User: The target is a DUF2249 domain-containing protein from Rhodospirillales.

Target sequence: MPQATSHSTESIVDVRTLVPAQRHAKIFELVNGLAPGASFILVNDHDPKPLYYQLEAEYPKQFTWTYVERGPEVWRVAIGKIAQAA

Starting nanobody, numbered sequentially: QVQLVESGGGLVQPGGSLRLSCAASGFTVSSYLLAWFRQAPGKEREGVSWLSARGGGSTYVDSVKDRFTISRHNANNTVYLQMNMLKPEDTAIYYCAALDGKRLGALDGEDYYWGQGTQVTVSS

The two are predicted to dock like this:
Amino acid sequence: MPQATSHSTESIVDVRTLVPAQRHAKIFELVNGLAPGASFILVNDHDPKPLYYQLEAEYPKQFTWTYVERGPEVWRVAIGKIAQAA
Amino acid sequence: QVQLVESGGGLVQPGGSLRLSCAASGFTVSSYLLAWFRQAPGKEREGVSWLSARGGGSTYVDSVKDRFTISRHNANNTVYLQMNMLKPEDTAIYYCAALDGKRLGALDGEDYYWGQGTQVTVSS
């Protein structure tokens, strides 16, 4: 029986244990490394909405943003890069 | 030494216009992501408009699209927000914010530099 394979291929990135400078560097790496059609789940201790605004300002219409869990203690957001070239 | 100072707020009737100014010092606005946020009484601070650090493109939340215009004037190191067709729901303290354009991955409001805010009141 297949598969749960789509579930096992999702990257889950928990930044709650990183100091702020490491969070920024990690997010930079992940966003710049996303292949078209790929996604990861960001796990944070508060709403990462400032990142959404930055992505919309600097890369309009290139990323998707879907809340998976909306706090109050744990926030999970699926961040994807669209499959079609912008 | 980074400082953002907003001005231009005030009381205006619905349908009116205001232009907010944000004078920046300690950095050059031309290389920063620039933004306006607002906070209405009893509500969380929300983003209103952003101006890209790299290409001059602008983004707006739907509720202000086509009514508000963010701009940058590099010669005087100032950010503006032109607000037209104002509505009572636009009443808030408006804050100028800036983020170094080299810092992708901002997760917190504390990653931004903030002004002290200027009050905009739209009374019906």
């Amino acid at each position: 029986m297949p598969q749960a394979t789509s579930h096992s291929t999702e990257s889950i990135v928990d930044v709650r244990t990183l100091v702020p400078a490491q969070r920024h560097a990690k997010i930079f790496e992940l966003v710049n490394g996303l292949a078209p059609g790929a996604s990861f789940i960001l796990v944070n201790d508060h709403d990462p909405k400032p990142l959404y605004y930055q992505l919309e300002a600097e890369y309009p219409k290139q990323f998707t943003w879907t809340y998976v869990e909306r706090g109050p203690e744990v926030w999970r957001v699926a961040i994807g890069k669209i499959a079609q070239a912008a | 030494q980074v400082q953002l100072v907003e001005s231009g707020g005030g009381l205006v009737q619905p349908g009116g216009s205001l232009r907010l100014s944000c004078a920046a010092s300690g950095f050059t606005v031309s290389s920063y992501l620039l933004a306006w946020f607002r906070q209405a009484p009893g509500k969380e601070r929300e983003g209103v408009s952003w101006l890209s650090a790299r290409g001059g493109g602008s983004t707006y939340v739907d509720s202000v699209k086509d009514r508000f215009t963010i701009s940058r004037h590099n010669a005087n190191n100032t950010v503006y927000l032109q607000m037209n067709m104002l509505k009572p729901e636009d009443t808030a303290i408006y804050y100028c914010a800036a983020l170094d354009g080299k810092r992708l991955g901002a997760l917190d409001g504390e990653d931004y530099y903030w002004g002290q805010g200027t009050q905009v009141t739209v009374s019906s």

Advisor: All structures and binding outcomes here are computed predictions, not measurements.

User: The first trial is L99P in the binder's CDR3, where Leu99 rests against the target's Gln54. What happens?

Advisor: The replacement is predicted to diminish binding, so the starting design remains the incumbent. No reliable complex emerges. Proline restricts the backbone and lacks an amide hydrogen, which may disturb the loop's shape.

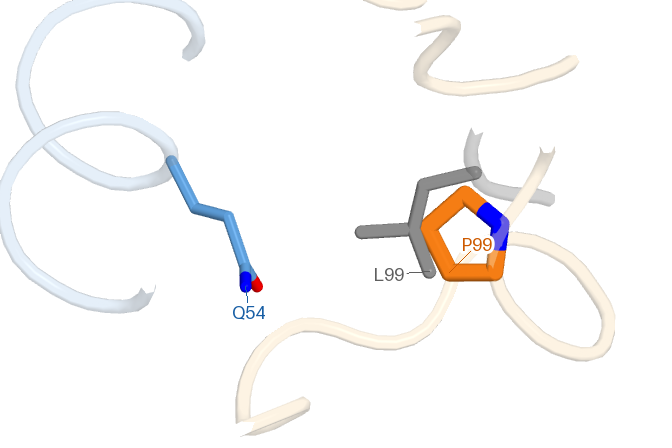
L99P beside the target's Gln54, with the old side chain gray, the new one orange and target residues blue. These views use one predicted model apiece and draw its polar contacts as dashes; the text counts only contacts that most of the models share.

User: In CDR1, Leu33 touches the target's Gln54, Ala57 and Glu58. What about L33R?

Advisor: This is a poorer predicted binder and is set aside. Its placement on the target is uncertain. Although Glu58 offers an opposite charge, a long, charged side chain may be hard to accommodate against this helix.

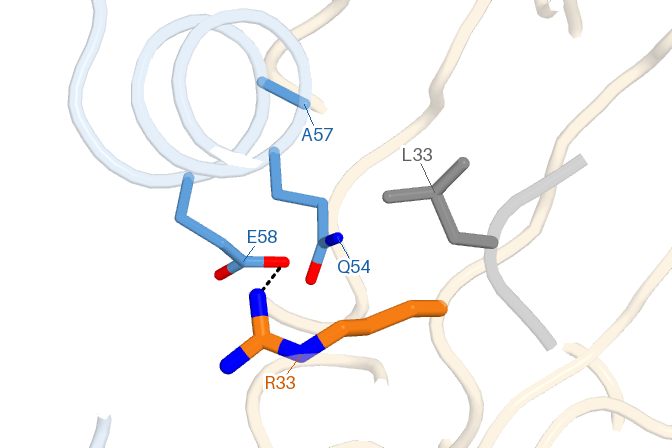
L33R with the target's Gln54, Ala57 and Glu58.

User: And L33I, at that same leucine?

Advisor: Predicted affinity is about the same, and Leu33 stays. Isoleucine contacts only the target's Glu58, so a nonpolar residue here can apparently give up some contacts at little cost.

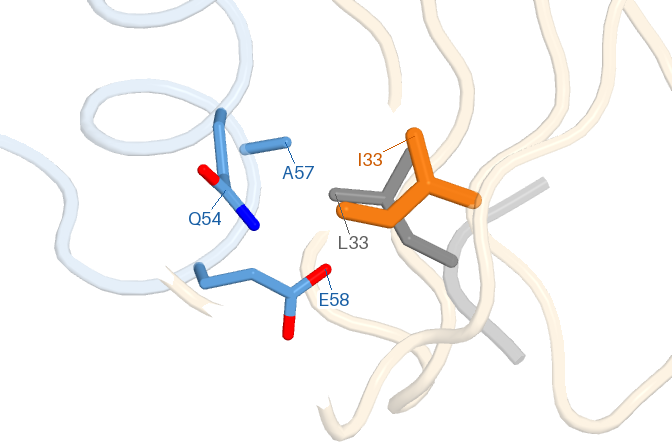
L33I with the target's Gln54, Ala57 and Glu58.

User: Gly109 in CDR3 only grazes the target's Pro50. What does G109Y do?

Advisor: It is predicted to stabilize the complex and becomes the incumbent. Tyr109 lies against the target's Pro50 and Tyr53, plausibly covering ring surfaces that glycine leaves bare. Elsewhere, the backbones of the binder's Gly47 and Leu104 gain hydrogen bonds to Tyr53 and His24 respectively, while its Asp111 loses one to His24.

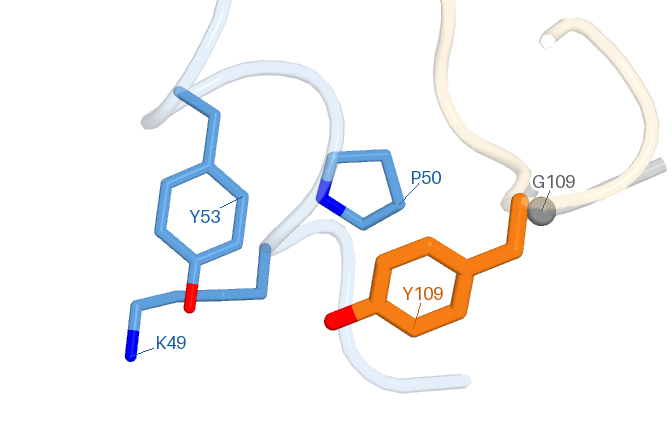
G109Y with the target's Lys49, Pro50 and Tyr53.

User: Tyr112, also in CDR3, sits against the target's Pro50 and hydrogen-bonds to its backbone. How does Y112G fare?

Advisor: Predicted affinity decreases sharply, and Tyr112 is kept. The variant has no dependable docked structure. Glycine removes both the ring and the hydroxyl, which together probably anchor the loop.

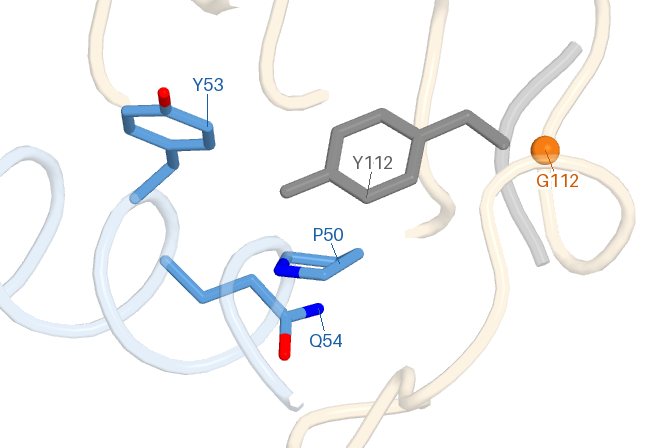
Y112G with the target's Pro50, Tyr53 and Gln54.

User: Leu104 in CDR3 contacts the target's Phe28, Val31, Gln54 and Tyr59, with a backbone hydrogen bond to His24. What follows from L104S?

Advisor: Predicted binding hardly changes, so the incumbent stands. Serine only brushes His24, Phe28 and Gln54, and the binder's Asp111 regains its bond to His24. Despite its many neighbors, the leucine side chain seems dispensable.

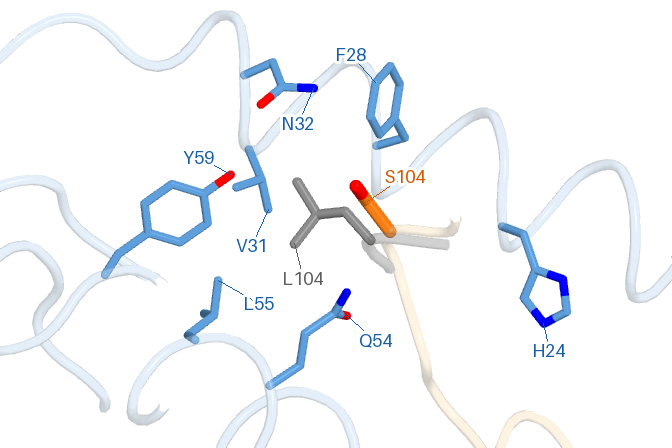
L104S with target residues including His24, Phe28, Val31, Gln54 and Tyr59.

User: In CDR2, Ser52 hydrogen-bonds to the target's Glu58. What about S52N?

Advisor: It is a comparable predicted binder and is not adopted. Asn52 touches Glu58 without that bond. The target's His24 meanwhile bonds to the binder's Asp111 and Gly105 backbone instead of the Leu104 backbone. Either the serine's bond matters little or these shifts offset its loss.

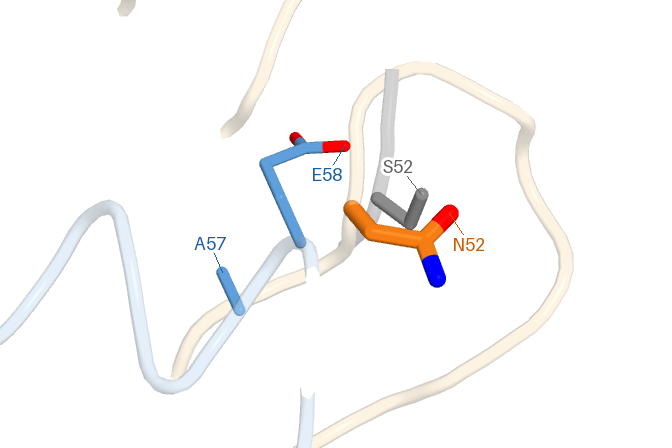
S52N with the target's Ala57 and Glu58.

User: Leu107 in CDR3 nestles against the target's Arg23, Ile27 and Leu51, and its backbone bonds to His46. What does L107N do?

Advisor: The replacement is predicted to destabilize the complex, so leucine stays. Asn107 keeps the Ile27 contact and backbone bond and adds hydrogen bonds to Asn44 and His46, but leaves Arg23 and Leu51. Other contacts shift too, including a lost bond from the binder's Arg54 to the target's Tyr59. The new polar bonds probably cannot repay the loss of hydrophobic packing.

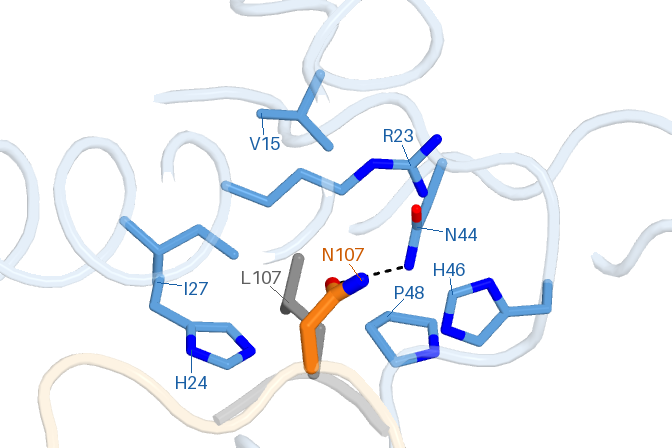
L107N with target residues including Arg23, Ile27, Asn44 and His46.

User: Trp50 in CDR2 leans on the target's Tyr53 and Ala57. How does W50L turn out?

Advisor: Predicted affinity increases, and this design becomes the incumbent, carrying Tyr109 with it. Leu50 touches the same residues, and the binder's Arg54 gains contact with the target's Glu58. The contacts hardly explain the gain, though a smaller side chain may let the helix settle more comfortably.

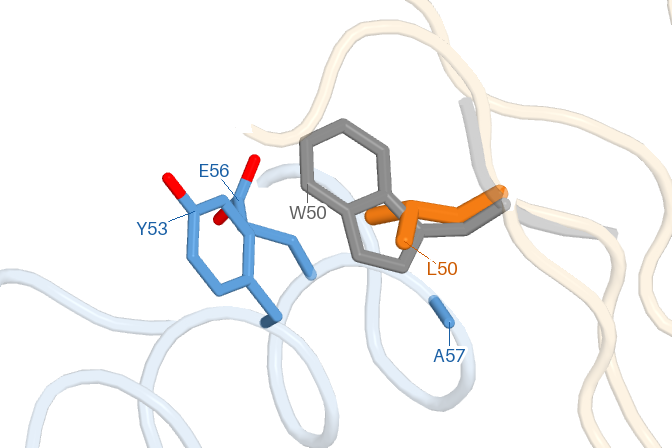
W50L with the target's Tyr53, Glu56 and Ala57.

User: The binder's Tyr109 covers the target's Pro50 and Tyr53. What happens with Y109N?

Advisor: Predicted affinity holds roughly steady, and tyrosine is retained. Asn109 makes only glancing contact with Pro50, but the binder's Tyr112 gains a hydrogen bond to the backbone of the target's Gln54. That may compensate, so a ring at 109 does not appear essential in this design.

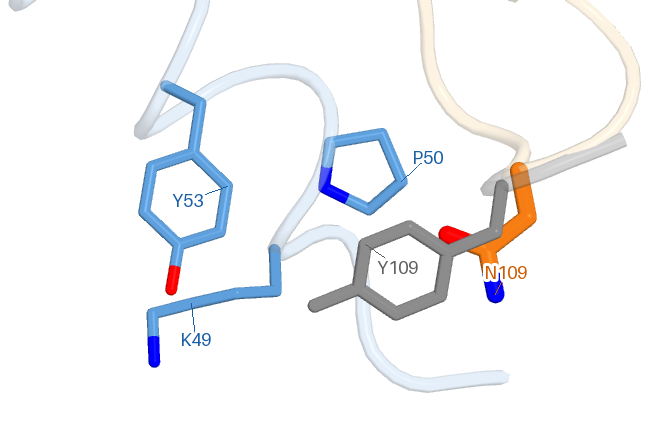
Y109N with the target's Lys49, Pro50 and Tyr53.

User: In the incumbent, Leu104 touches the target's Phe28 and bonds through its backbone to His24. What about L104I?

Advisor: The predicted effect is neutral, and Leu104 stays. Isoleucine reaches Phe28, Val31, Gln54 and Tyr59, without the His24 bond. As with serine, the extent of side-chain contact here seems to matter little.

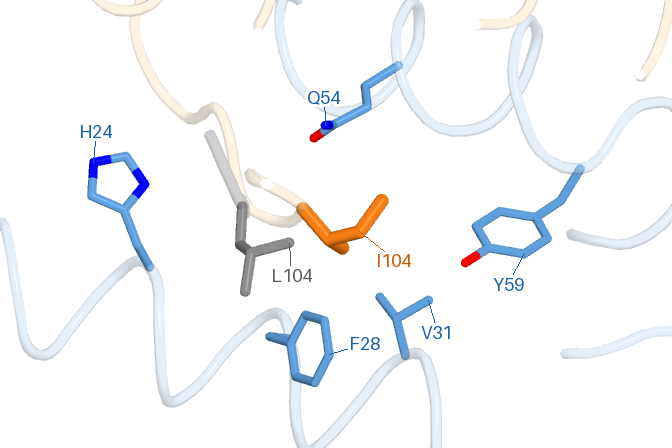
L104I with the target's His24, Phe28, Val31, Gln54 and Tyr59.

User: What if Y109L replaces the tyrosine lying against the target's Pro50 and Tyr53?

Advisor: That gives a poorer predicted binder, which is dropped. Leu109 touches only Pro50. The binder's Thr59 gains contact with Glu56 and Ala57, but its Tyr112 loses packing against Pro50, Leu33 leaves Ala57, and Arg103 loses a backbone bond to Gln54. Since asparagine is tolerated without touching Tyr53, the likelier cause is that leucine unsettles its neighbors.

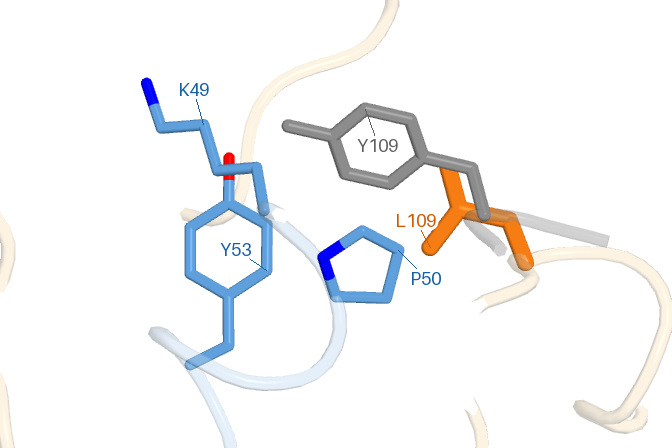
Y109L with the target's Lys49, Pro50 and Tyr53.

User: The binder's Leu107 still contacts the target's Arg23, Ile27 and Leu51 and bonds to His46. How does L107F compare?

Advisor: Predicted binding is essentially unchanged, so the incumbent remains. Phe107 keeps the backbone bond and touches Pro20, Arg23, His24, Ile27 and His46. Taken with the asparagine result, this suggests that the site prefers a hydrophobic residue but does not reward extra bulk.

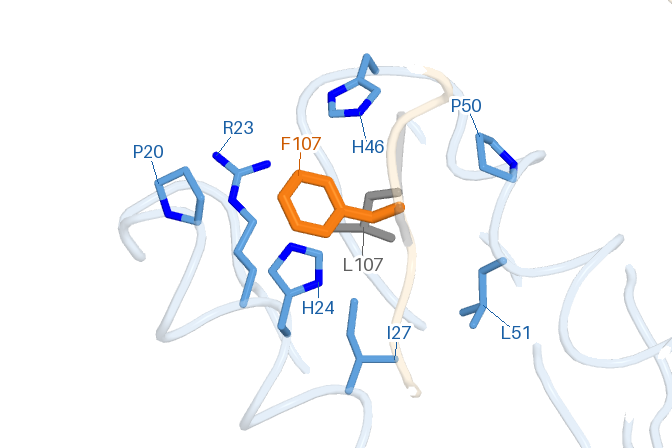
L107F with target residues including Pro20, Arg23, His24, Ile27 and His46.

User: The binder's Tyr112 rests against the target's Pro50 and bonds to its backbone. What does Y112Q do?

Advisor: It is predicted to diminish binding greatly and is discarded. No trustworthy binding arrangement emerges. Glutamine can donate hydrogen bonds, but it probably cannot reproduce tyrosine's reach and flat, rigid surface.

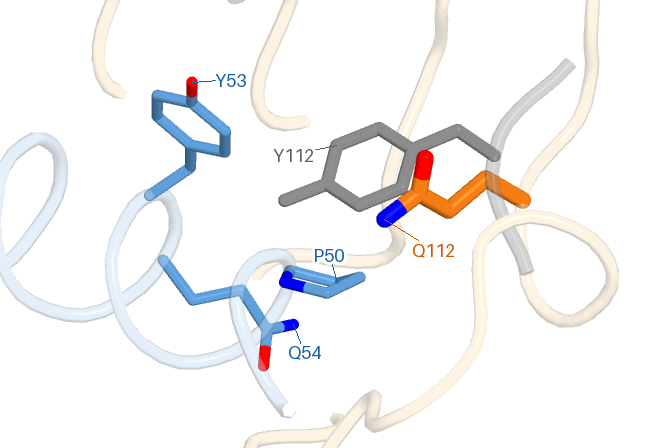
Y112Q with the target's Pro50, Tyr53 and Gln54.

User: And L50F, where the binder's leucine meets the target's Tyr53 and Ala57?

Advisor: The complex is predicted to be about as stable, and Leu50 is kept. Phenylalanine contacts the same residues. An aromatic ring is therefore acceptable, which suggests that tryptophan's drawback is its greater size.

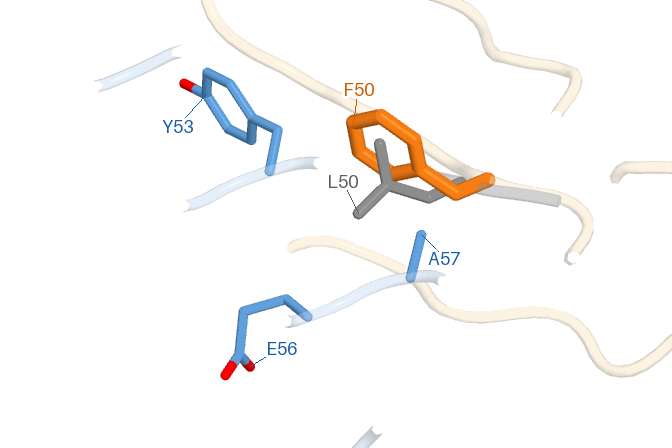
L50F with the target's Tyr53, Glu56 and Ala57.

User: The binder's Leu33 touches the target's Gln54, Ala57 and Glu58. What comes of L33F?

Advisor: This replacement is predicted to boost binding and joins the incumbent. Phe33 trades Glu58 for Tyr53, and contact between the rings may explain the gain. Elsewhere, the binder's Arg54 reaches Phe28 and its Leu104 reaches Glu58. The gain comes despite lost backbone bonds from its Arg103 to Gln54 and Ala106 to Leu51, a lost contact between Leu107 and Arg23, and its Lys65 nearing the target's like-charged Lys61.

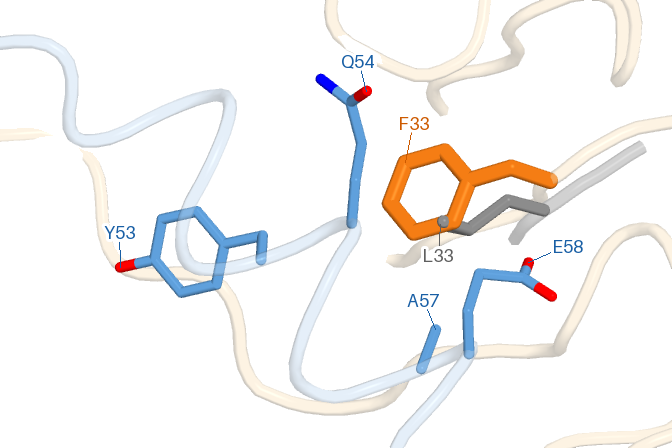
L33F with the target's Tyr53, Gln54, Ala57 and Glu58.

User: Which design is best overall?

Advisor: The one combining G109Y, W50L and L33F. It is a far better predicted binder than the start, and its interface is modelled with confidence.

Final sequence: QVQLVESGGGLVQPGGSLRLSCAASGFTVSSYFLAWFRQAPGKEREGVSLLSARGGGSTYVDSVKDRFTISRHNANNTVYLQMNMLKPEDTAIYYCAALDGKRLGALDYEDYYWGQGTQVTVSS

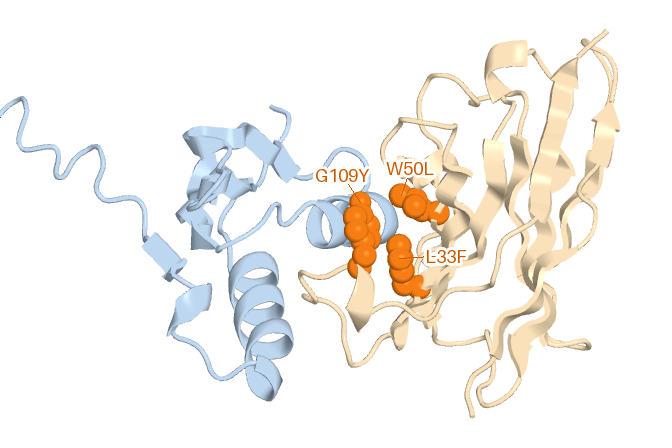
The whole final complex, with the target pale blue, the binder pale orange and side chains that differ from the start as orange spheres.

User: What does this target want from a binder?

Advisor: The predictions favor covering the target's helix from Pro50 to Glu58 with aromatic and nonpolar side chains. On the binder, that means tyrosine at 112 against Pro50, phenylalanine at 33 against Tyr53, Gln54 and Ala57, and leucine or phenylalanine rather than tryptophan at 50. Tyrosine suits 109, though asparagine does about as well. Position 107 favors leucine or phenylalanine near the target's Ile27.

Hydrogen bonds surround this core, running from CDR2 to the target's Glu56 and Glu58 and from CDR3 to its His24, His46 and Gln54. Binder positions 52 and 104 tolerate the replacements tried.

The predictions argue most strongly against glycine or glutamine at 112, and also against proline at 99, arginine at 33, asparagine at 107 and leucine at 109.